Predicted binding of a minibinder to IscA: worked variants

The target is IscA, the iron-sulfur cluster assembly iron-binding protein, from Micromonosporaceae. The binder is an 83-residue minibinder. It covers a largely nonpolar surface on the target, formed by two strands (Leu38 to Ala43 and Gly84 to Leu90) with Ile15, Leu27 and the loop residues Gln18, Val21, Pro22 and Pro44 around them. Charge enters at one edge, where Arg85 lies near Asp83. Every structure and every outcome here comes from computation; no experiment stands behind any of them.

Target sequence: MFTVSDSATAAIRHIVSQAGVPDGAGLRIAANQDHSALSIAVAPLPEPGDTVFQAGSDAALFIADGAGDLLDDKIIDAHTEDDGRVQFVLDNASH

Starting design: VNGTVRFYWFPGLGPWYFVHALYDDDTLEEVERLIERTERKLAEARRRLAAAGGDDEELRFDVRFYAAMLEIYRERREELRRQ

In silico complex, binder last:
Amino acid sequence: MFTVSDSATAAIRHIVSQAGVPDGAGLRIAANQDHSALSIAVAPLPEPGDTVFQAGSDAALFIADGAGDLLDDKIIDAHTEDDGRVQFVLDNASH
Amino acid sequence: VNGTVRFYWFPGLGPWYFVHALYDDDTLEEVERLIERTERKLAEARRRLAAAGGDDEELRFDVRFYAAMLEIYRERREELRRQ
């Protein structure tokens, strides 16, 4: 089980609202081949087998098969910087 | 995955791609190695773009992508040097 902060929800919504991103897009989180690290990208739709987590209106996460275990007890947070850069932070909830 | 991991989205790179995860437990030595590798990749991408006459969209993207990576890694190096 993971949680998504209000700031991360807003950041996801902002990113998927960019020009050229189709309705129904979300932030896809996957694990590498040996399940030692996470990767993240914007996806136009979920892949077969993804778990769809709706963090808010127009703010969906697509969790690839096998990535969910790496997200257990994580808080997904985000910070938008003055230059428009967005930093997503995945941190332990019991930090 | 232990510790904090970070992913960066740059508006100037278009909407689809994130730049690299950084882990908070990376050492100064590891970050310096990442910088050196990224500097080489950026220099190579710039050489290839120049050889293509500046008219290659994939190479232009690569130059912007490696420059963004380098920015992040240099910021992290400065943070670690202050500790």
């Amino acid at each position: 089980m993971f949680t998504v902060s209000d700031s991360a929800t807003a950041a996801i919504r902002h990113i998927v609202s960019q020009a050229g991103v189709p309705d129904g897009a979300g932030l896809r989180i996957a694990a590498n081949q040996d399940h030692s690290a996470l990767s993240i990208a914007v996806a136009p739709l979920p892949e077969p087998g993804d778990t769809v987590f709706q963090a808010g209106s127009d703010a969906a996460l697509f969790i690839a098969d096998g990535a969910g275990d790496l997200l257990d007890d994580k808080i997904i947070d985000a910070h938008t910087e003055d230059d428009g850069r967005v930093q997503f932070v995945l941190d332990n909830a019991s930090h | 995955v232990n510790g904090t991991v970070r992913f960066y989205w740059f508006p100037g790179l278009g909407p689809w791609y994130f730049v690299h995860a950084l882990y908070d437990d990376d050492t100064l030595e590891e970050v310096e190695r990442l910088i050196e590798r990224t500097e080489r990749k950026l220099a190579e991408a710039r050489r290839r773009l120049a050889a293509a006459g500046g008219d290659d969209e994939e190479l232009r993207f690569d130059v912007r992508f490696y420059a963004a990576m380098l920015e992040i890694y240099r910021e992290r190096r400065e943070e670690l040097r202050r500790q």

In the starting design, Phe7, Trp9, Trp16 and Phe18 of the binder lie on the nonpolar surface, while Glu71 and Glu75 on its second helix pair with target Arg85. The incumbent is the best design so far, at first the starting design. Each variant is compared with the incumbent and replaces it only if predicted to be better.

1. A variant makes three changes in the binder: Arg6 to Phe, Pro11 to Ala and Phe18 to Ile. Arg6 only grazes target Gln87 and Phe88, Pro11 rests on Gly84, and Phe18 covers Leu27, Ile40, Ala41, Val42 and Phe88. Determine whether binding rises after these changes. Prediction: no, it falls, and by a large margin. The model finds no definite placement for this variant, so no new contacts can be read. Ile is smaller than Phe and may cover less of the nonpolar patch, but the three changes can't be separated.

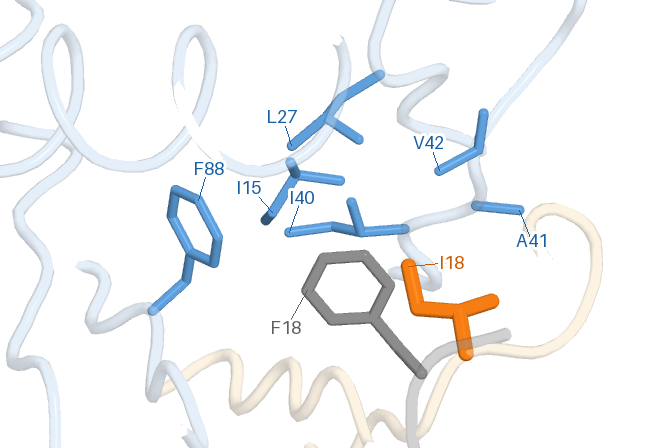
Close-up of Phe18 to Ile, with the old side chain gray, the new one orange and target residues Ile15, Leu27, Ile40, Ala41, Val42 and Phe88 blue. Throughout, dashed lines are the polar contacts of just the one model drawn; the text counts only contacts that most of the models share.

2. The next variant takes the binder's Thr4 to Asn, Pro11 to Leu and Glu75 to Trp. Thr4 has no steady contact with the target, Pro11 sits against Gly84, and Glu75 forms a salt bridge with Arg85. What's the verdict on these changes? Prediction: unfavourable, with much weaker binding. Again the model cannot settle the binder on the target. Trp has no negative charge to offer Arg85, a likely part of the loss, though the other two changes may share in it.

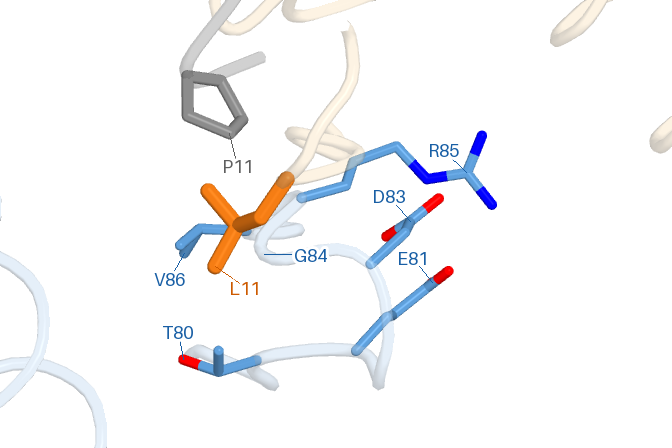
Close-up of Pro11 to Leu, the variant laid onto the earlier design's pose, with target residues Thr80, Glu81, Asp83, Gly84, Arg85 and Val86.

3. Here the binder's Thr4 becomes Val, Phe10 becomes Tyr and Glu75 becomes Asp. Thr4 is still without a steady partner, Phe10 lies on Arg85, and Glu75 pairs with that same arginine. Does this set of changes help or hurt? Prediction: it hurts, badly. Val4 now meets target Asp91, and Tyr10 adds a hydrogen bond to Arg85, but Asp75 merely grazes Arg85. Asp keeps the charge on a shorter side chain, which may be why the salt bridge goes. The contacts don't show how much each change costs.

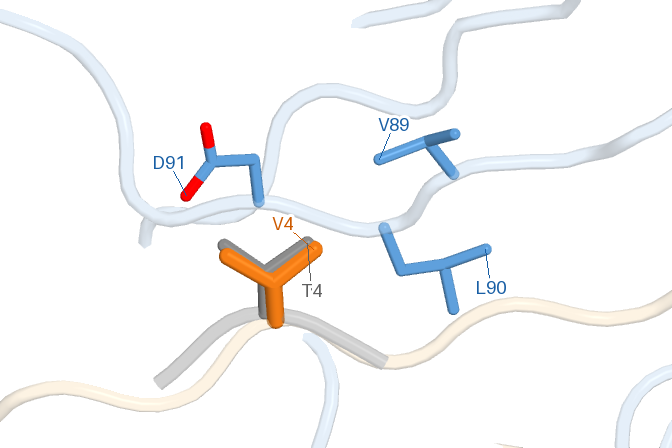
Close-up of Thr4 to Val, with target residues Val89, Leu90 and Asp91.

4. A single change follows: Trp9 to Tyr in the binder's first strand. Trp9 covers target Ile15, Gln18 and Val86, and its backbone hydrogen-bonds with the backbone of Val86. What's the effect of this change on binding to the target? Prediction: negative, and strongly so. No reliable placement remains. Since nothing else differs, the loss belongs to this position. Tyr is aromatic too, but smaller than Trp, so it probably fills less of this site.

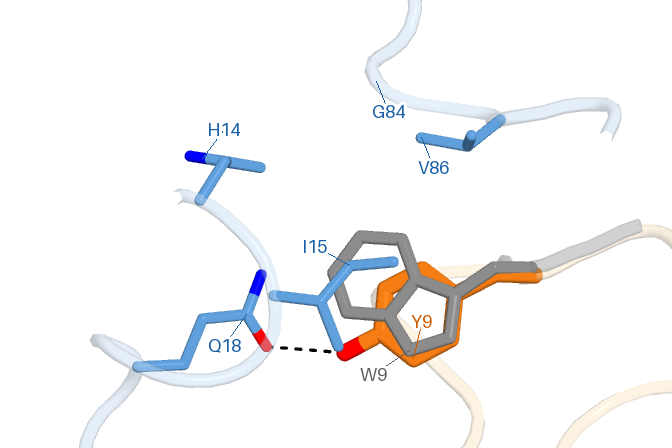
Close-up of Trp9 to Tyr, with target residues His14, Ile15, Gln18, Gly84 and Val86.

5. Another single change turns the binder's Phe7 into Lys. Phe7 lies over target Leu38, Ser39, Ile40 and Leu90, and its backbone hydrogen-bonds with that of Phe88. Is Phe7 to Lys deleterious to binding of the target? Prediction: yes, severely deleterious. The variant has no settled pose to examine. The likely reason is that Lys brings a positive charge to a mostly nonpolar patch.

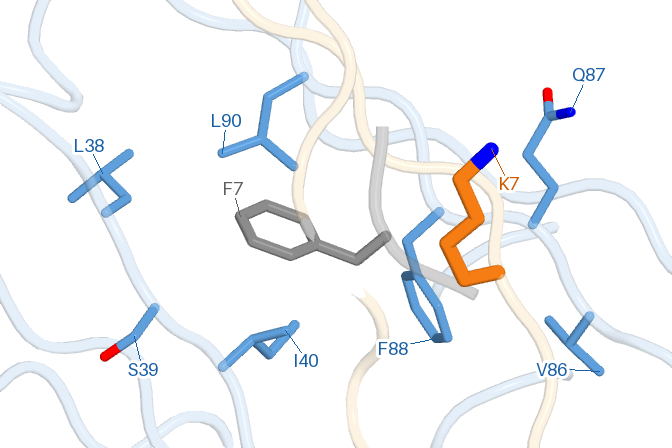
Close-up of Phe7 to Lys, the variant laid onto the earlier design's pose, with target residues Leu38, Ser39, Ile40, Val86, Gln87, Phe88 and Leu90.

6. This variant changes the binder's Thr4 to Arg, Val5 to Ile and Phe10 to Tyr. Neither Thr4 nor Val5 has a steady contact with the target, while Phe10 lies on Arg85. Does this combination strengthen how the binder holds onto the target? Prediction: yes, it strengthens binding. Arg4 lies along target Val89 and Asp91 and forms a salt bridge with Asp91. The backbone of Ile5 gains a hydrogen bond with that of Leu90, and Tyr10 hydrogen-bonds to Arg85. Opposite charges at Arg4 and Asp91 plausibly help, but the gain can't be assigned to one change. All three are carried forward in the new incumbent.

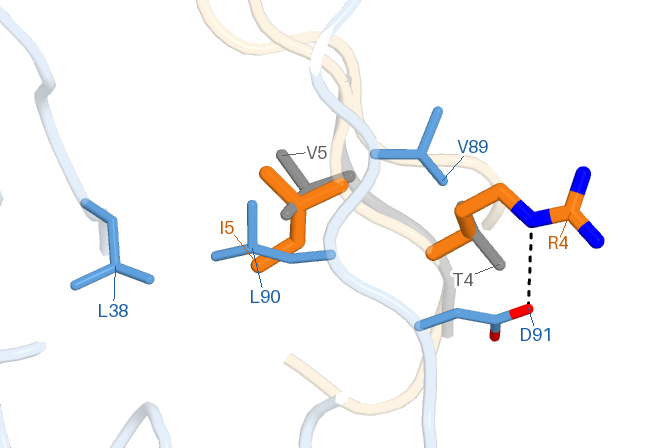
Close-up of Thr4 to Arg and Val5 to Ile, with target residues Leu38, Val89, Leu90 and Asp91.

7. From this incumbent, the binder's Phe7 goes to Ile, Phe18 to Ala and Glu71 to Trp. Phe7 covers Leu38, Ser39, Ile40 and Leu90; Phe18 covers Leu27, Ile40, Ala41 and Phe88; Glu71 forms a salt bridge with Arg85. Determine whether binding rises after these changes. Prediction: no, it falls steeply. The model offers no trustworthy pose. Two aromatic side chains give way to smaller ones and an acid is lost, so nonpolar cover and charge pairing may both suffer; their shares are unknown.

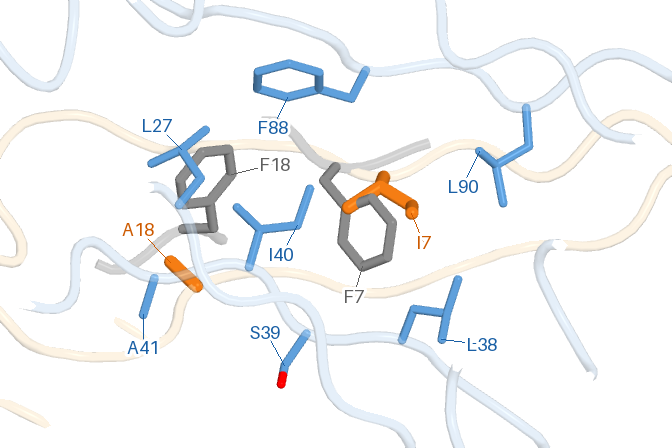
Close-up of Phe7 to Ile and Phe18 to Ala, with target residues Leu27, Leu38, Ser39, Ile40, Ala41, Phe88 and Leu90.

8. Next come Val1 to Glu, Ile5 to Met and Glu75 to Ile in the binder. Val1 lightly grazes target Ser36 and Lys74, the backbone of Ile5 hydrogen-bonds with that of Leu90, and Glu75 pairs with Arg85. What's the verdict on the three together? Prediction: unfavourable, with far weaker binding. Met5 keeps the backbone bond and reaches Leu38, and Arg6 gains a hydrogen bond to Gln87. Ile75, however, only brushes Arg85. An uncharged side chain cannot form the salt bridge, which may account for part of the drop.

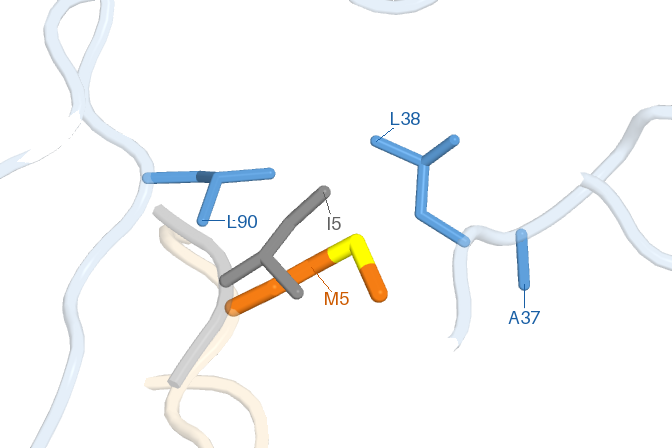
Close-up of Ile5 to Met, with target residues Ala37, Leu38 and Leu90.

9. One change is made: the binder's Phe18 to Met. Phe18 lies against target Leu27, Ile40, Ala41 and Phe88. Does Phe18 to Met help or hurt? Prediction: it hurts, by a wide margin. The binder loses its defined position on the target. Met is nonpolar as well, so polarity is not the issue; the missing aromatic ring is the likelier cause.

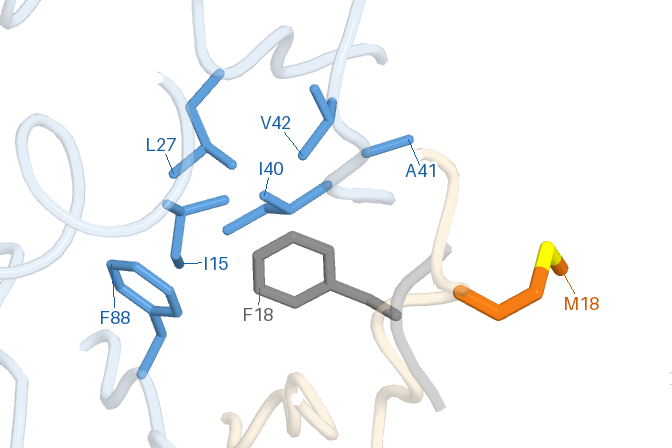
Close-up of Phe18 to Met, with target residues Ile15, Leu27, Ile40, Ala41, Val42 and Phe88.

10. The binder's Arg4 becomes Met, Arg6 becomes Lys and Ile72 becomes Leu. Arg4 touches Val89 and pairs with Asp91, Arg6 lies on Gln87, and Ile72 barely meets Arg85. What's the effect of these changes on binding to the target? Prediction: negative, with a large drop. Met4 still touches Val89 and Asp91 but has no charge for a salt bridge, Lys6 makes only light contact, and Glu71 loses its pairing with Arg85. Lost charge pairs may contribute, but the contacts don't explain the size of the fall or single out a change.

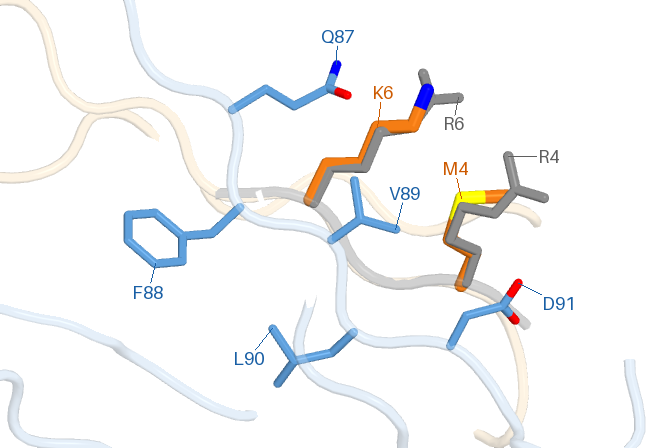
Close-up of Arg4 to Met and Arg6 to Lys, with target residues Gln87, Phe88, Val89, Leu90 and Asp91.

11. A lone change replaces the binder's Ile5 with Asp. The backbone of Ile5 hydrogen-bonds with that of target Leu90. Is Ile5 to Asp deleterious to binding of the target? Prediction: no; it is advantageous. Asp5 keeps that backbone bond and also lies against Leu90. Elsewhere, Trp16 reaches Ala43, Phe18 reaches Val42, and the side chain of His20 hydrogen-bonds to the backbone of Ile40. Arg4 meanwhile lets go of Val89 and Asp91, so its salt bridge is not essential to a good prediction. Why an acid suits a spot beside a leucine isn't clear from the contacts. Asp5 joins Arg4 and Tyr10 in the new incumbent.

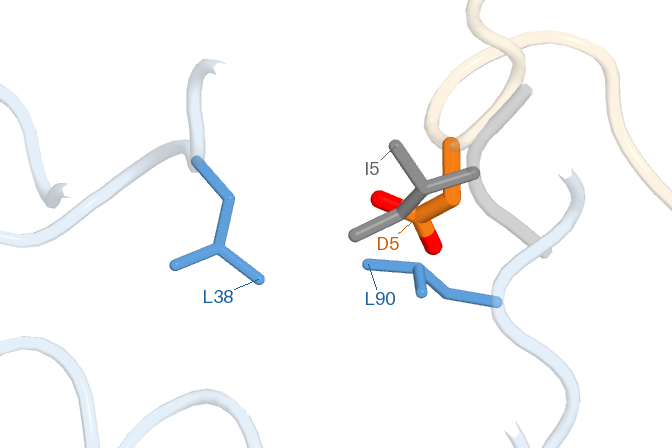
Close-up of Ile5 to Asp, with target residues Leu38 and Leu90.

12. Now the binder's Trp9 goes to Tyr, Phe18 to Arg and Met69 to Ala. Trp9 covers Ile15, Gln18 and Val86; Phe18 covers Leu27, Ile40, Ala41, Val42 and Phe88; Met69 has no steady contact. Does this trio strengthen how the binder holds onto the target? Prediction: no, binding gets much weaker. The modelled interface is no longer defined. Arg18 would set a charge against nonpolar residues, a probable handicap, though Tyr9 comes with it.

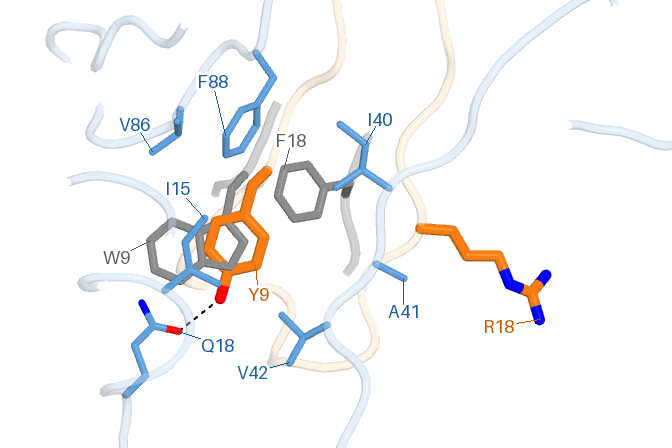
Close-up of Trp9 to Tyr and Phe18 to Arg, with target residues Ile15, Gln18, Ile40, Ala41, Val42, Val86 and Phe88.

13. Trp9 to Tyr and Phe18 to Arg appear again, this time with Pro15 to Phe. The first two binder residues hold the contacts just described, and Pro15 lies on target Val21. Determine whether binding rises after these changes. Prediction: no, it falls sharply. No dependable pose emerges. The added aromatic at position 15 does not rescue the pair, perhaps because Arg18 still places charge on a nonpolar patch; its own effect stays hidden.

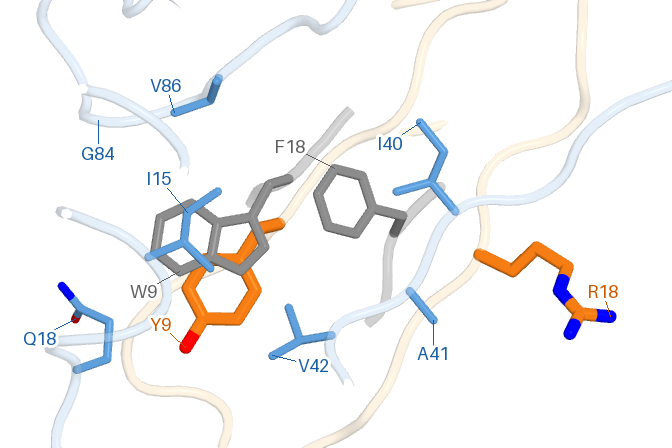
Close-up of Phe18 to Arg and Trp9 to Tyr, the variant laid onto the earlier design's pose, with target residues Ile15, Gln18, Ile40, Ala41, Val42, Gly84 and Val86.

14. The binder's Arg6 becomes Gln, Glu71 becomes Tyr and Glu75 becomes Gln. Arg6 skims Gln87, Phe88 and Val89. Both glutamates pair with Arg85, although Glu71 also sits near the like charge of Asp83. What's the verdict on this set? Prediction: unfavourable, and heavily so. The model leaves the binder without a clear placement. Neither Tyr nor Gln can form a salt bridge, so losing both acids opposite Arg85 is a reasonable suspect, with Arg6 to Gln unresolved.

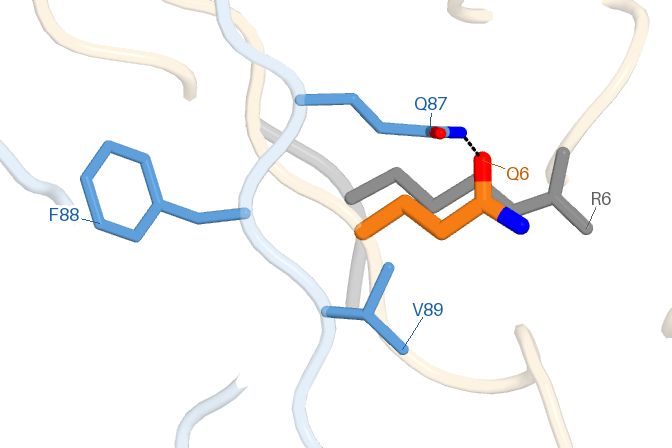
Close-up of Arg6 to Gln, with target residues Gln87, Phe88 and Val89.

15. Phe7 to Met is the only change. In the incumbent, the binder's Phe7 covers target Leu38, Ile40 and Leu90, with its backbone bonded to that of Phe88. Does Phe7 to Met help or hurt? Prediction: it hurts, greatly. The pose dissolves once more. Met is nonpolar but not aromatic, which suggests that a greasy side chain alone is not enough here.

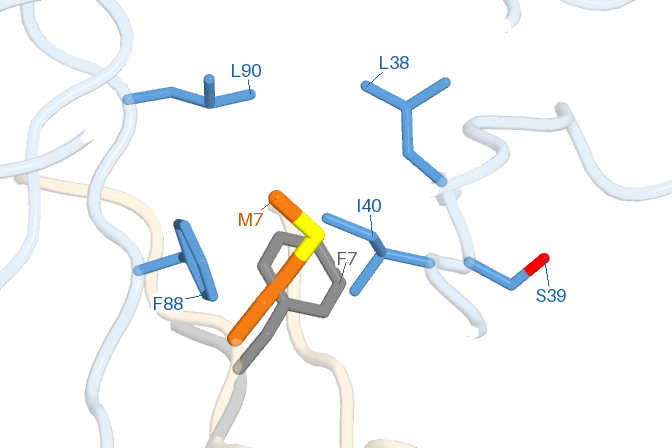
Close-up of Phe7 to Met, with target residues Leu38, Ser39, Ile40, Phe88 and Leu90.

16. The binder's Phe18 changes to Ile, now on its own. Phe18 touches Leu27, Ile40, Ala41, Val42 and Phe88. What's the effect of Phe18 to Ile on binding to the target? Prediction: negative, a plain loss rather than a drastic one. Ile18 keeps Ile40, Ala41 and Val42 but gives up Leu27 and Phe88. Asp5 also loses its contacts with Leu90, and His20 no longer lies on Ser39. The smaller, non-aromatic side chain probably covers too little.

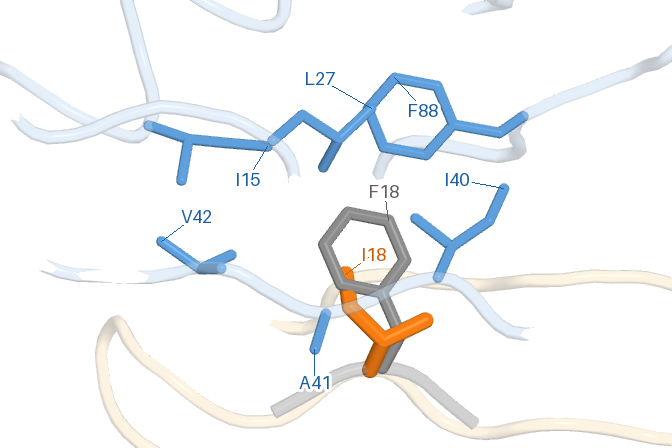
Close-up of Phe18 to Ile, with target residues Ile15, Leu27, Ile40, Ala41, Val42 and Phe88.

17. This variant takes the binder's Tyr8 to Val, His20 to Val and Glu75 to Tyr. Tyr8 lies on Arg85 and Gln87 and hydrogen-bonds to Gln87. His20 touches Ser39 and Ile40, and its side chain hydrogen-bonds to the backbone of Ile40. Glu75 pairs with Arg85. Is this combination deleterious to binding of the target? Prediction: yes, highly deleterious. No firm pose survives. Val's side chain cannot hydrogen-bond, and Tyr lacks the acid's charge, so several polar contacts are probably lost together; which matters most is open.

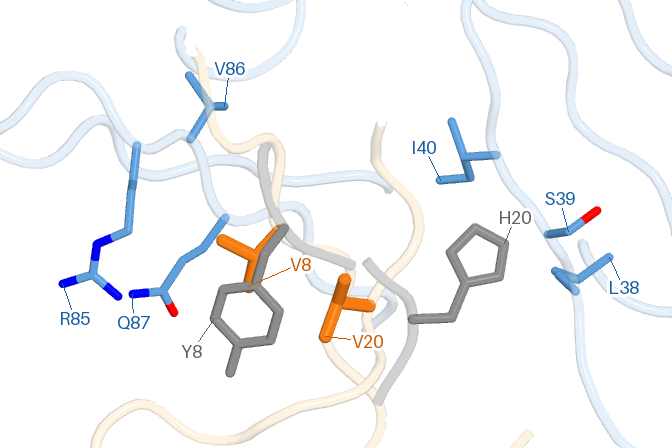
Close-up of Tyr8 to Val and His20 to Val, with target residues Leu38, Ser39, Ile40, Arg85, Val86 and Gln87.

The best design overall is variant 11, which differs from the starting design by Thr4 to Arg, Val5 to Asp and Phe10 to Tyr. It is predicted to be far better than the start, with a confidently modelled interface.

Final design: VNGRDRFYWYPGLGPWYFVHALYDDDTLEEVERLIERTERKLAEARRRLAAAGGDDEELRFDVRFYAAMLEIYRERREELRRQ

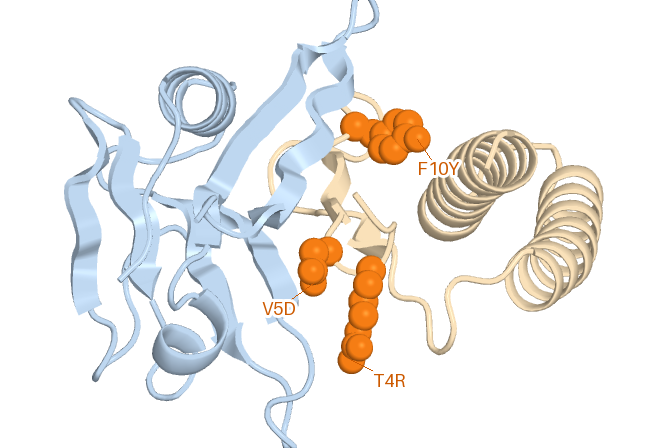
The whole final complex, with the target pale blue, the binder pale orange and the side chains that differ from the start as orange spheres.

What does this target want from a binder? The predictions favor large aromatic side chains on its nonpolar surface. The clearest evidence is at three binder positions tested by single changes: Phe at 7, where Lys and Met both fail; Trp at 9, where even Tyr fails; and Phe at 18, where Met fails badly and Ile falls short. Smaller or charged replacements there are best avoided.

Opposite target Arg85, the predictions favor keeping acids at 71 and 75. Every variant that replaces either one fares far worse, even with Asp at 75, but always alongside other changes, so this lesson is less certain. Tyr8 and His20 supply polar contacts worth keeping, on the evidence of one combined variant.

At position 5, Asp is favored over Ile in a direct comparison, for reasons the contacts leave open. Arg4 and Tyr10 arrive together in an improved design, so their separate worth is unknown. Trp16 makes broad contact with Val21, Pro22, Val42, Ala43 and Pro44, but no variant tests it.